A minibinder against a phage tail tip protein J-related protein

The surface covered by the binder was a set of strands and their flanking loops on a phage tail tip protein J-related protein from Pasteurella multocida, with aromatic, aliphatic and charged side chains close together. The binder was a helical protein of 87 residues. None of the designs was made or assayed, so all structures and outcomes here are computed.

Target sequence: MFEPLDTTTATAGLEKVRQVNVQADGDGIALSFETMTKHSAMVKYQIKLYKAGTFYKIYDDLTSPNYKFTGLPDGEYTAEIRAKNEQGQLSEAVTKSFNISFA

Starting binder: SNDIEYRILAKDDSPVARRLKDAWLQGMRYIKNGDYARAANIFAQIWTAFSQNRAKLKGISARDKRQFEKNSIYKLEWLQKKREAQQ

Predicted complex (target, then binder):
């Protein structure tokens, strides 16, 4: 029941990531996405995970357009992926849901 | 009573900063009441809004902005541990 505080989000020249994909990868889940054609090498990424609708974990200042999650408990997850510019400002999120069940 | 993150927000008087301060206080009320799940959600929203509105927070130095963001990660990690301890 949390309301968004402020969804005014666009920053100059920083667009959302594209082609977000998740796959099983050995003992974990590999997330990948494509950078924008205008993203500089200085652009970083943030992944915010929610588990069952509640904040779970954040992975900030990632320098690669991919990340492998290991050790996540079983459950339903939603990832919010954002690009971050040199000033630390975030793009709008792209969301991707996945399920972990290593039974 | 006066977390360093709240004091950093107080250095700016924009509408965004005022909304973030109000949300910070609500998050602290959730912590006081033991509602760590709601606290974690609101602090995650605060961090996202802060980062997305960085340019509007002109009263806050670049160093303080980095401090706010780093300390917010520690608070979210702390809240995750508190939630796990409730099981």
């Amino acid at each position: 029941m949390f309301e968004p505080l402020d969804t005014t989000t666009a920053t100059a020249g920083l667009e959302k990531v594209r082609q977000v994909n998740v796959q099983a990868d050995g003992d974990g889940i590999a997330l990948s996405f494509e950078t924008m054609t205008k993203h500089s090498a200085m652009v970083k990424y943030q992944i915010k995970l929610y588990k069952a609708g509640t904040f779970y974990k954040i992975y900030d200042d990632l320098t690669s357009p991919n990340y492998k999650f290991t050790g996540l408990p079983d459950g339903e997850y939603t990832a919010e992926i954002r690009a971050k510019n040199e000033q630390g400002q975030l793009s709008e999120a792209v969301t991707k849901s996945f399920n972990i069940s290593f039974a | 009573s006066n977390d360093i993150e709240y004091r950093i927000l107080a250095k700016d008087d924009s509408p965004v900063a005022r909304r973030l301060k109000d949300a910070w206080l609500q998050g602290m009320r959730y912590i006081k009441n033991g509602d760590y799940a709601r606290a974690a959600n609101i602090f995650a929203q605060i961090w996202t809004a802060f980062s997305q509105n960085r340019a509007k927070l002109k009263g806050i130095s670049a160093r303080d902005k980095r401090q706010f963001e780093k300390n917010s990660i520690y608070k979210l990690e702390w809240l995750q541990k508190k939630r796990e301890a409730q099981q």

Initially, binder helix 3 ran from target T54 and F55, past K48, to the loop carrying L90, while helix 4 lay against target F55 and Y56. Each trial applied its edits to the working design, the best binder up to that point.

Trial 1 combined R38L and S51T in helix 3 with R83D in helix 4, and the variant was predicted to be a weaker binder than the working design. Binder R38 had no steady partner, S51 had rested on target L90, and R83 had lain against target T54 while hydrogen bonding to the F55 backbone. The variant could not be placed reliably. A short aspartate probably could not replace that arginine, though the edits were not separated.

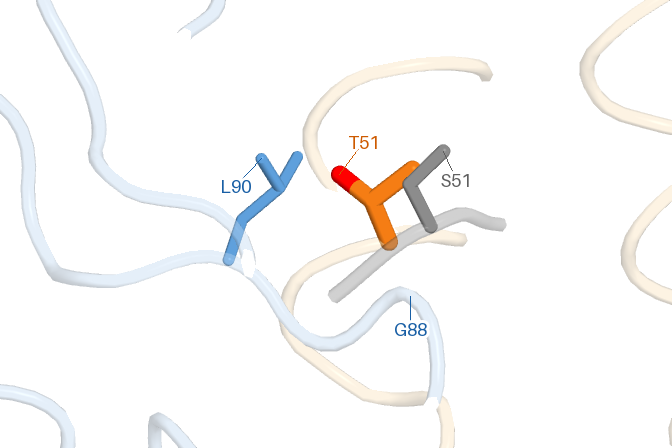
S51T near target G88 and L90, with the old side chain in gray, the new one in orange and target residues in blue. Only one of the repeated predictions is pictured each time, with dashes for its possible hydrogen bonds; the text goes by what most predictions agree on, which may be fewer bonds.

Trial 2 made A37M and A44Q in helix 3 and L76A in helix 4, and the variant was expected to associate less readily. Binder A37 had grazed target T54, A44 and L76 had both met target F55, and the A44 backbone had hydrogen bonded to target K48. No dependable complex emerged. Enlarging one neighbour of the phenylalanine while shrinking another may have spoiled the fit.

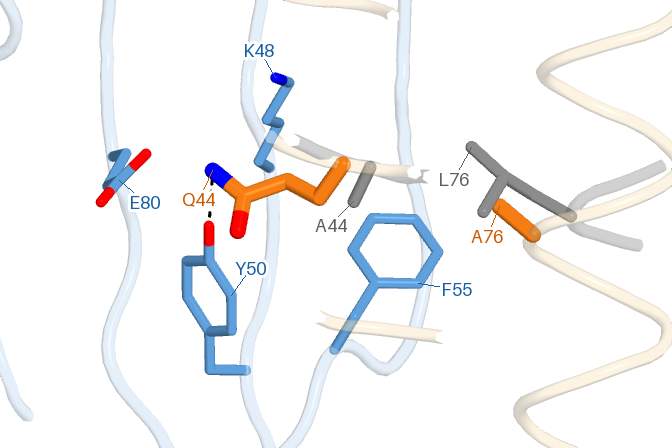
A44Q and L76A with target K48, Y50, F55 and E80.

Trial 3 tried R19M in helix 2, and predicted affinity was similar to that of the working design. The arginine had brushed target L5, and methionine brushed L5 and D6. The charge at this peripheral position apparently mattered little.

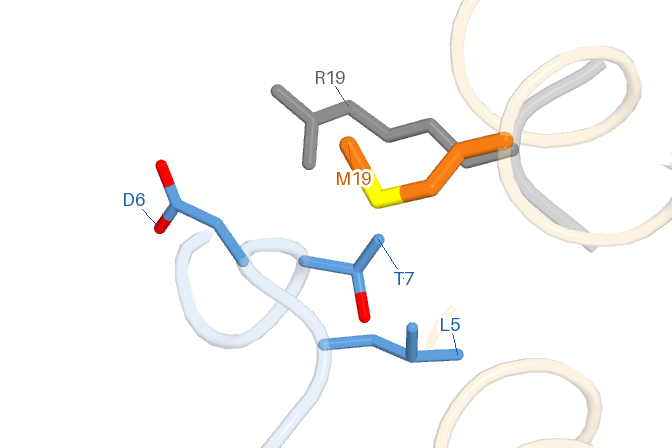
R19M beside target L5, D6 and T7.

In trial 4, A40D and W47F in helix 3, with E69I in helix 4, made the modelled interaction weaker. Binder A40 had been at the edge of target F55, W47 had covered target I58 and D60, and E69 had no consistent contact. The variant's position was uncertain. A carboxylate beside the phenylalanine ring was one plausible cost.

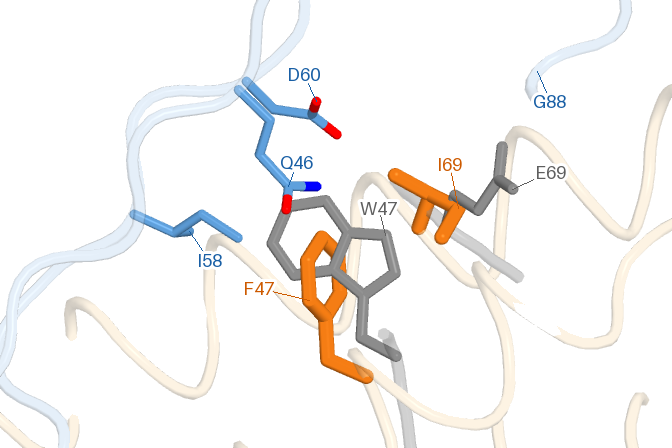
W47F and E69I with target Q46, I58, D60 and G88.

In trial 5, A23I in helix 2, S51L in helix 3 and R54Q in the following loop compromised predicted affinity. Binder A23 had no regular partner, but S51 had met target L90, and R54 had touched target G88 and hydrogen bonded to the Q87 backbone. No convincing pose remained. Leucine, like threonine earlier, may have been too bulky in place of the serine.

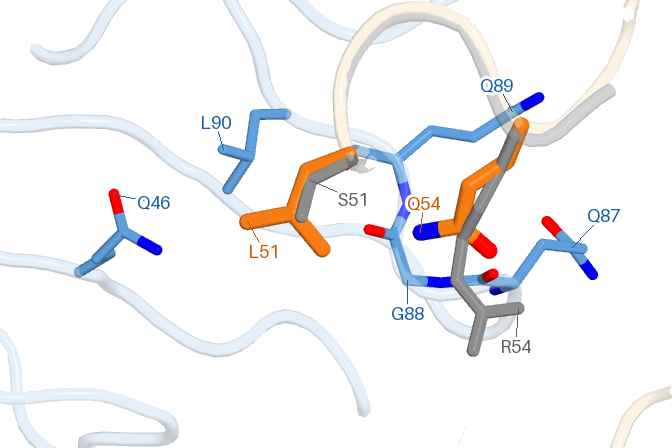
S51L and R54Q, laid onto the earlier design's pose, with target Q46, Q87, G88, Q89 and L90.

Trial 6 introduced R19Y, Q45Y and L76W, in helices 2, 3 and 4 respectively, giving a weaker binder in the prediction. Binder R19 and Q45 had only skimmed target L5 and F2, whereas L76 had sat against target F55. The new complex was poorly defined. Tryptophan could have crowded F55, but the tyrosines could not be excluded as causes.

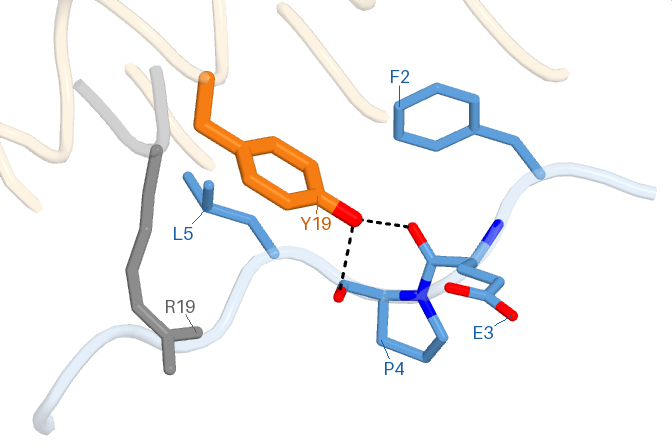
R19Y with target F2, E3, P4 and L5.

Trial 7 joined A40S and N41D in helix 3 to the loop edit R54S, and the variant was computed to associate less readily. Binder N41 had rested on target T54 and hydrogen bonded to the F55 backbone, with A40 nearby, while R54 had bonded to the target Q87 backbone. No trustworthy pose was found. Aspartate lacks asparagine's donor group, which may have mattered against exposed backbone.

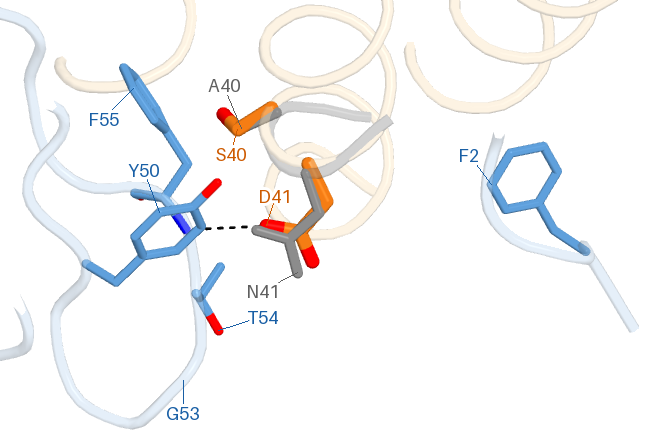
N41D and A40S with target F2, Y50, G53, T54 and F55.

Trial 8 paired I46L in helix 3 with Q67L in helix 4, and predicted affinity was higher. Neither binder residue had held a steady contact, and L67 still had none, but L46 now lay against target L5. Binder A49 also reached L5, and N41 gained a hydrogen bond to the target G53 backbone. A small hydrophobic patch around L5 seemed the likeliest benefit, although neither edit was tried alone. Both were carried forward.

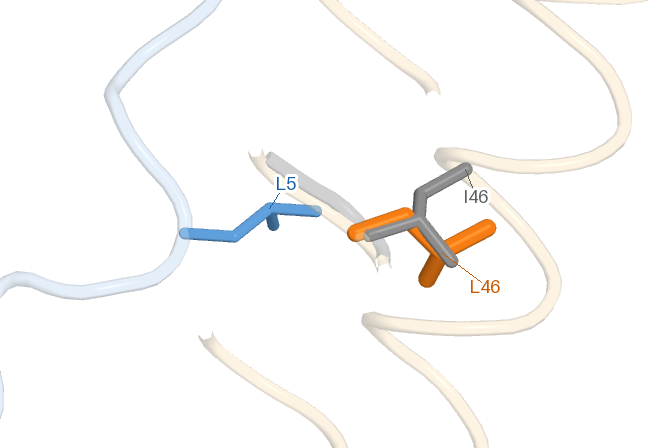
I46L beside target L5.

In trial 9, N41E, W47Y and A49Y, all in helix 3, weakened the predicted interaction relative to the new working design. Binder N41 had bonded to the backbone of target G53 and F55, W47 had covered target I58 and D60, and A49 had met target L5. The variant had no well-defined placement. Glutamate again removed the donor at binder position 41, and tyrosine may have overfilled the alanine's space.

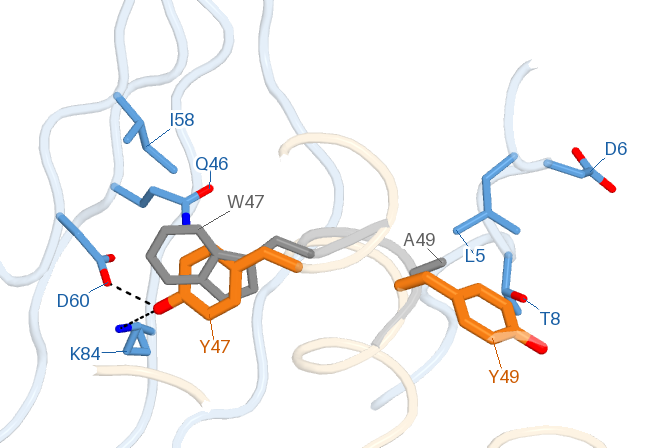
W47Y and A49Y with target L5, D6, T8, Q46, I58, D60 and K84.

Trial 10 made only Q80L, in helix 4, which severely compromised predicted affinity. The glutamine had leaned on target Y56, and with leucine the binder could not be confidently positioned. That contact did not explain so large a loss, though the site may favor a neutral, polar side chain.

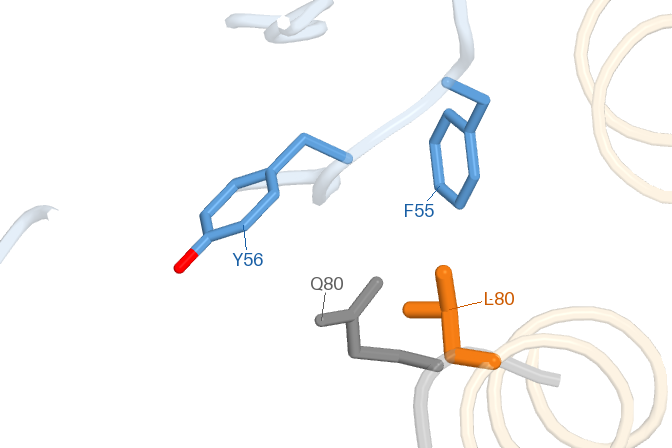
Q80L with target F55 and Y56.

Trial 11 made A37V and A40E in helix 3, and the variant was predicted to be a much weaker binder. Binder A37 had grazed target T54, and A40 now sat firmly against target F55. No reliable complex formed in the model. As with aspartate and serine before, a larger, more polar residue at binder position 40 may have suited the ring poorly.

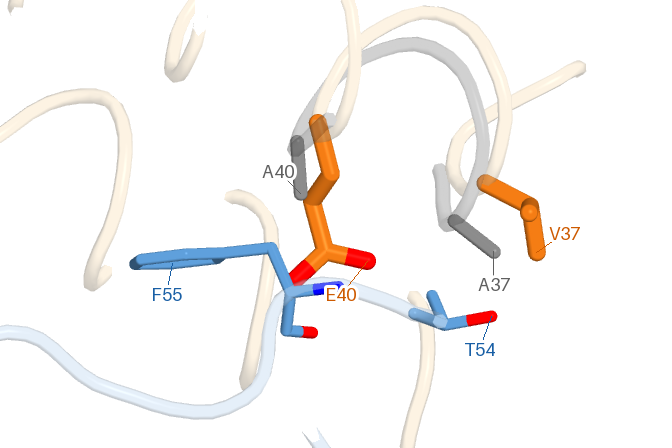
A40E and A37V with target T54 and F55.

Trial 12 brought together W47D and Q52M in helix 3 and K81E in helix 4, and the variant was expected to associate more readily. Binder residue 47 left target I58 and D60 and, as aspartate, formed a salt bridge with target K48. Binder Q52 had touched target L90 and bonded to the S91 backbone; methionine instead lay against target T7, T9, A10 and E92. Binder position 81 had no steady contact either way.

The surroundings shifted too. Binder I73 took over target I58 and D60, and L76 also reached I58, while the N41 bond to target G53, the A44 bond to target K48 and an R54 contact with target Q87 disappeared. Charge pairing and closer packing of helix 4 plausibly outweighed those losses. All three edits were kept.

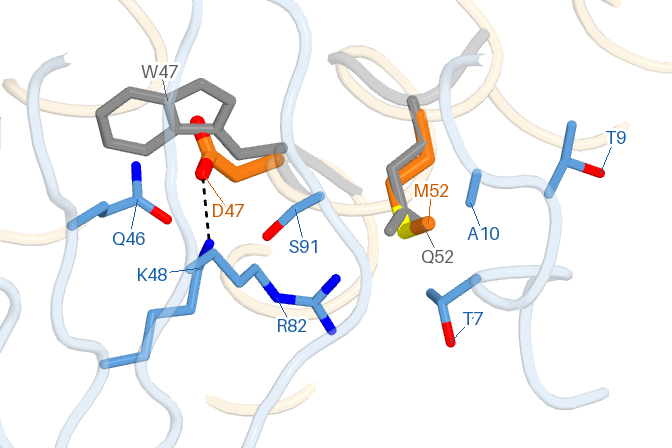
Q52M and W47D with target T7, T9, A10, Q46, K48, R82 and S91.

Trial 13 tried K56Q in the loop after helix 3, and computed affinity was about the same. Both side chains only brushed target T9, and binder M52 lost its contact with that threonine. The lysine seemed to contribute little, and the edit was not retained.

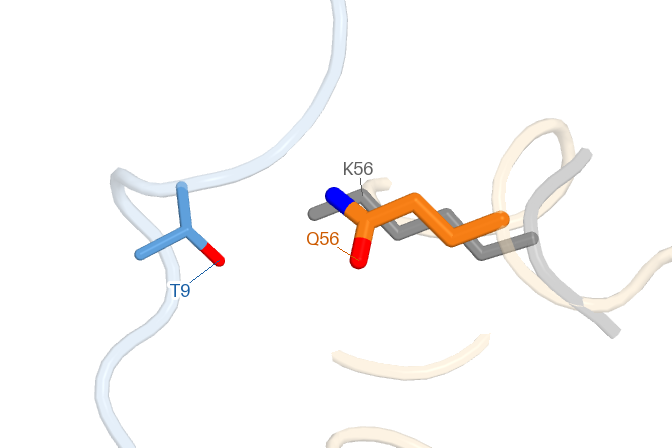
K56Q beside target T9.

In trial 14, Q26H in helix 2, with L76Q and Q80E in helix 4, made the predicted interaction far weaker. Binder Q26 had no stable partner, L76 had spanned target F55 and I58, and Q80 had lightly met target Y56 and K57. The resulting pose was unreliable. An amide would be a poor match for that hydrophobic pair, and replacing the sensitive Q80 may have added to the cost.

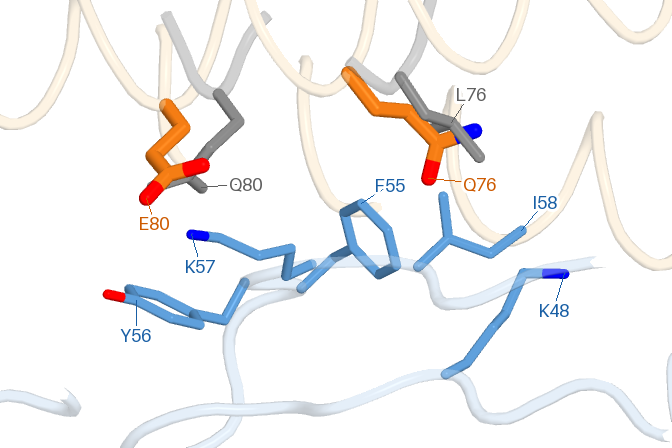
L76Q and Q80E with target K48, F55, Y56, K57 and I58.

Trial 15 made the single loop edit R54L, which greatly boosted predicted affinity. The arginine had bonded to the target Q87 backbone and touched Q89, whereas leucine settled against target G88 and Q89. Binder S51 gained a backbone-to-backbone hydrogen bond with target L90. Meanwhile binder M52 lost target T9, and E69 came close to the like-charged target D60 and D61. A compact hydrophobic side chain probably let the target loop seat more closely, something the polar glutamine and serine tried earlier may not have offered. The edit was adopted.

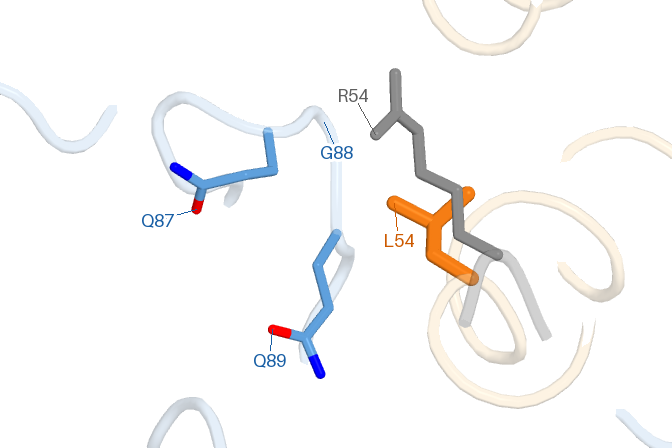
R54L with target Q87, G88 and Q89.

Trial 16 made M52L and N53H at the end of helix 3, and the variant was predicted to bind about as well as the working design. Binder M52 had met target L90 and E92; leucine kept L90 and reached T7 and T8. Binder N53 had no steady partner, but histidine hydrogen bonded to target D6, and binder Q45 gained target T7. These additions near the target's N terminus brought no clear benefit, and neither edit was kept.

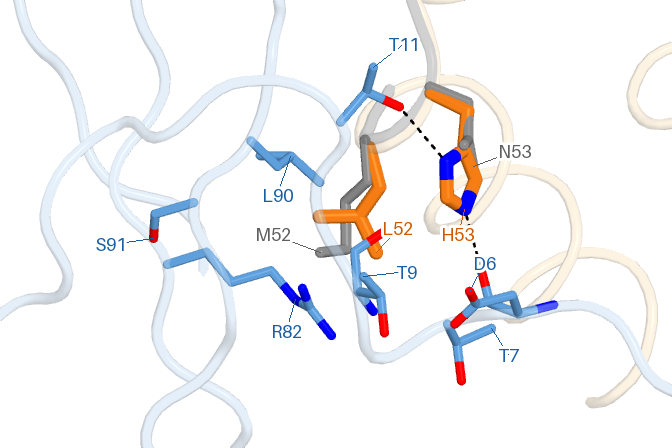
M52L and N53H with target D6, T7, T9, T11, R82, L90 and S91.

Trial 17 combined A37P and T48D in helix 3 with the loop edit K58P, and the variant was modelled to associate more readily. Binder T48 had hydrogen bonded to target K48; aspartate formed salt bridges with target K48 and R82, despite lying near target E80. Binder P37 grazed target T54 as alanine had, P58 had no steady contact, and R83 gained packing against target Y56. The salt bridges were the most obvious explanation, though the prolines might have stiffened the binder. All three edits were carried forward.

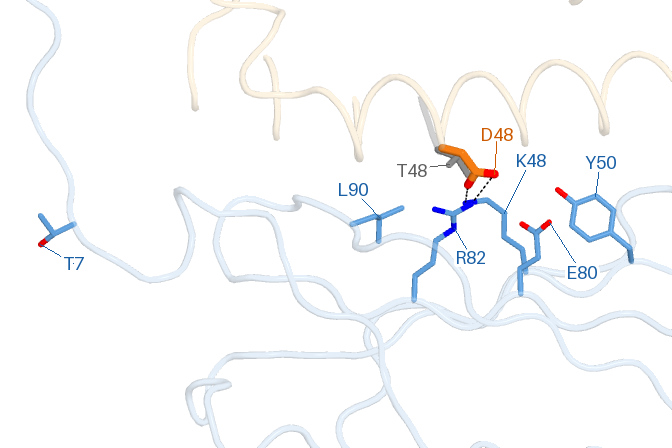
T48D with target T7, K48, Y50, E80, R82 and L90.

Trial 18 made M52F in helix 3 with L76F and E77D in helix 4, and predicted affinity was far lower. Binder M52 had rested on target L90 and E92, L76 on target F55 and I58, and E77 had just reached I58. The variant could not be docked with confidence. Rigid rings may have fitted poorly where aliphatic chains had served.

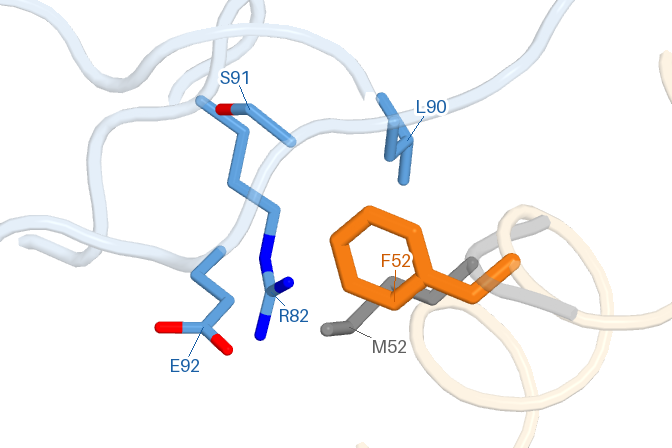
M52F, laid onto the earlier design's pose, with target R82, L90, S91 and E92.

The best design overall came from trial 17 and carried A37P, I46L, W47D, T48D, Q52M, R54L, K58P, Q67L and K81E. It was predicted to bind far better than the start, with a confidently modelled interface.

Final binder: SNDIEYRILAKDDSPVARRLKDAWLQGMRYIKNGDYPRAANIFAQLDDAFSMNLAKLPGISARDKRLFEKNSIYKLEWLQEKREAQQ

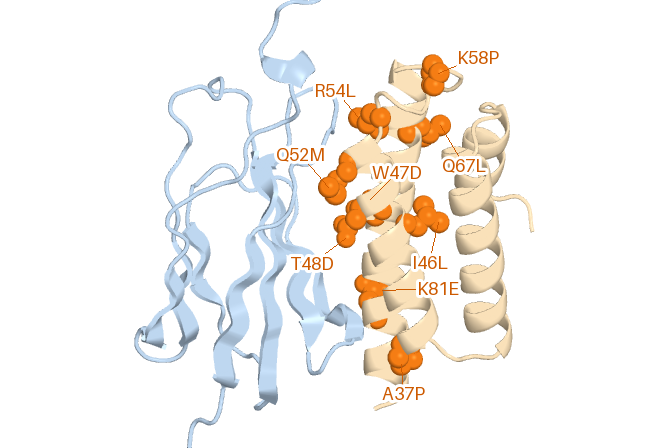
The final complex, with the target in pale blue, the binder in pale orange and side chains differing from the start as orange spheres.

The predictions favored a binder that offered acidic side chains to the target's basic pair, with D47 meeting target K48 and D48 meeting target K48 and R82. Beside these they favored close hydrophobic packing: small alanines at binder positions 40 and 44 against target F55, L76 across target F55 and I58, and I73 on target I58. Binder N41 and R83 supplied hydrogen bonds to the target backbone between G53 and Y56. At the target loop around L90, the preferred binder residues were a small S51, an aliphatic residue at 52 and above all L54, the clearest gain from a single edit. Binder E69 paired with target K84, though it remained near target D60 and D61.

The clearest change to avoid was leucine in place of binder Q80. The predictions also disfavored variants with acids at binder positions 40, 41 or 83, larger residues at 44 or 51, or any of the replacements tried for L76, although those edits always came in combinations and their individual costs remained uncertain.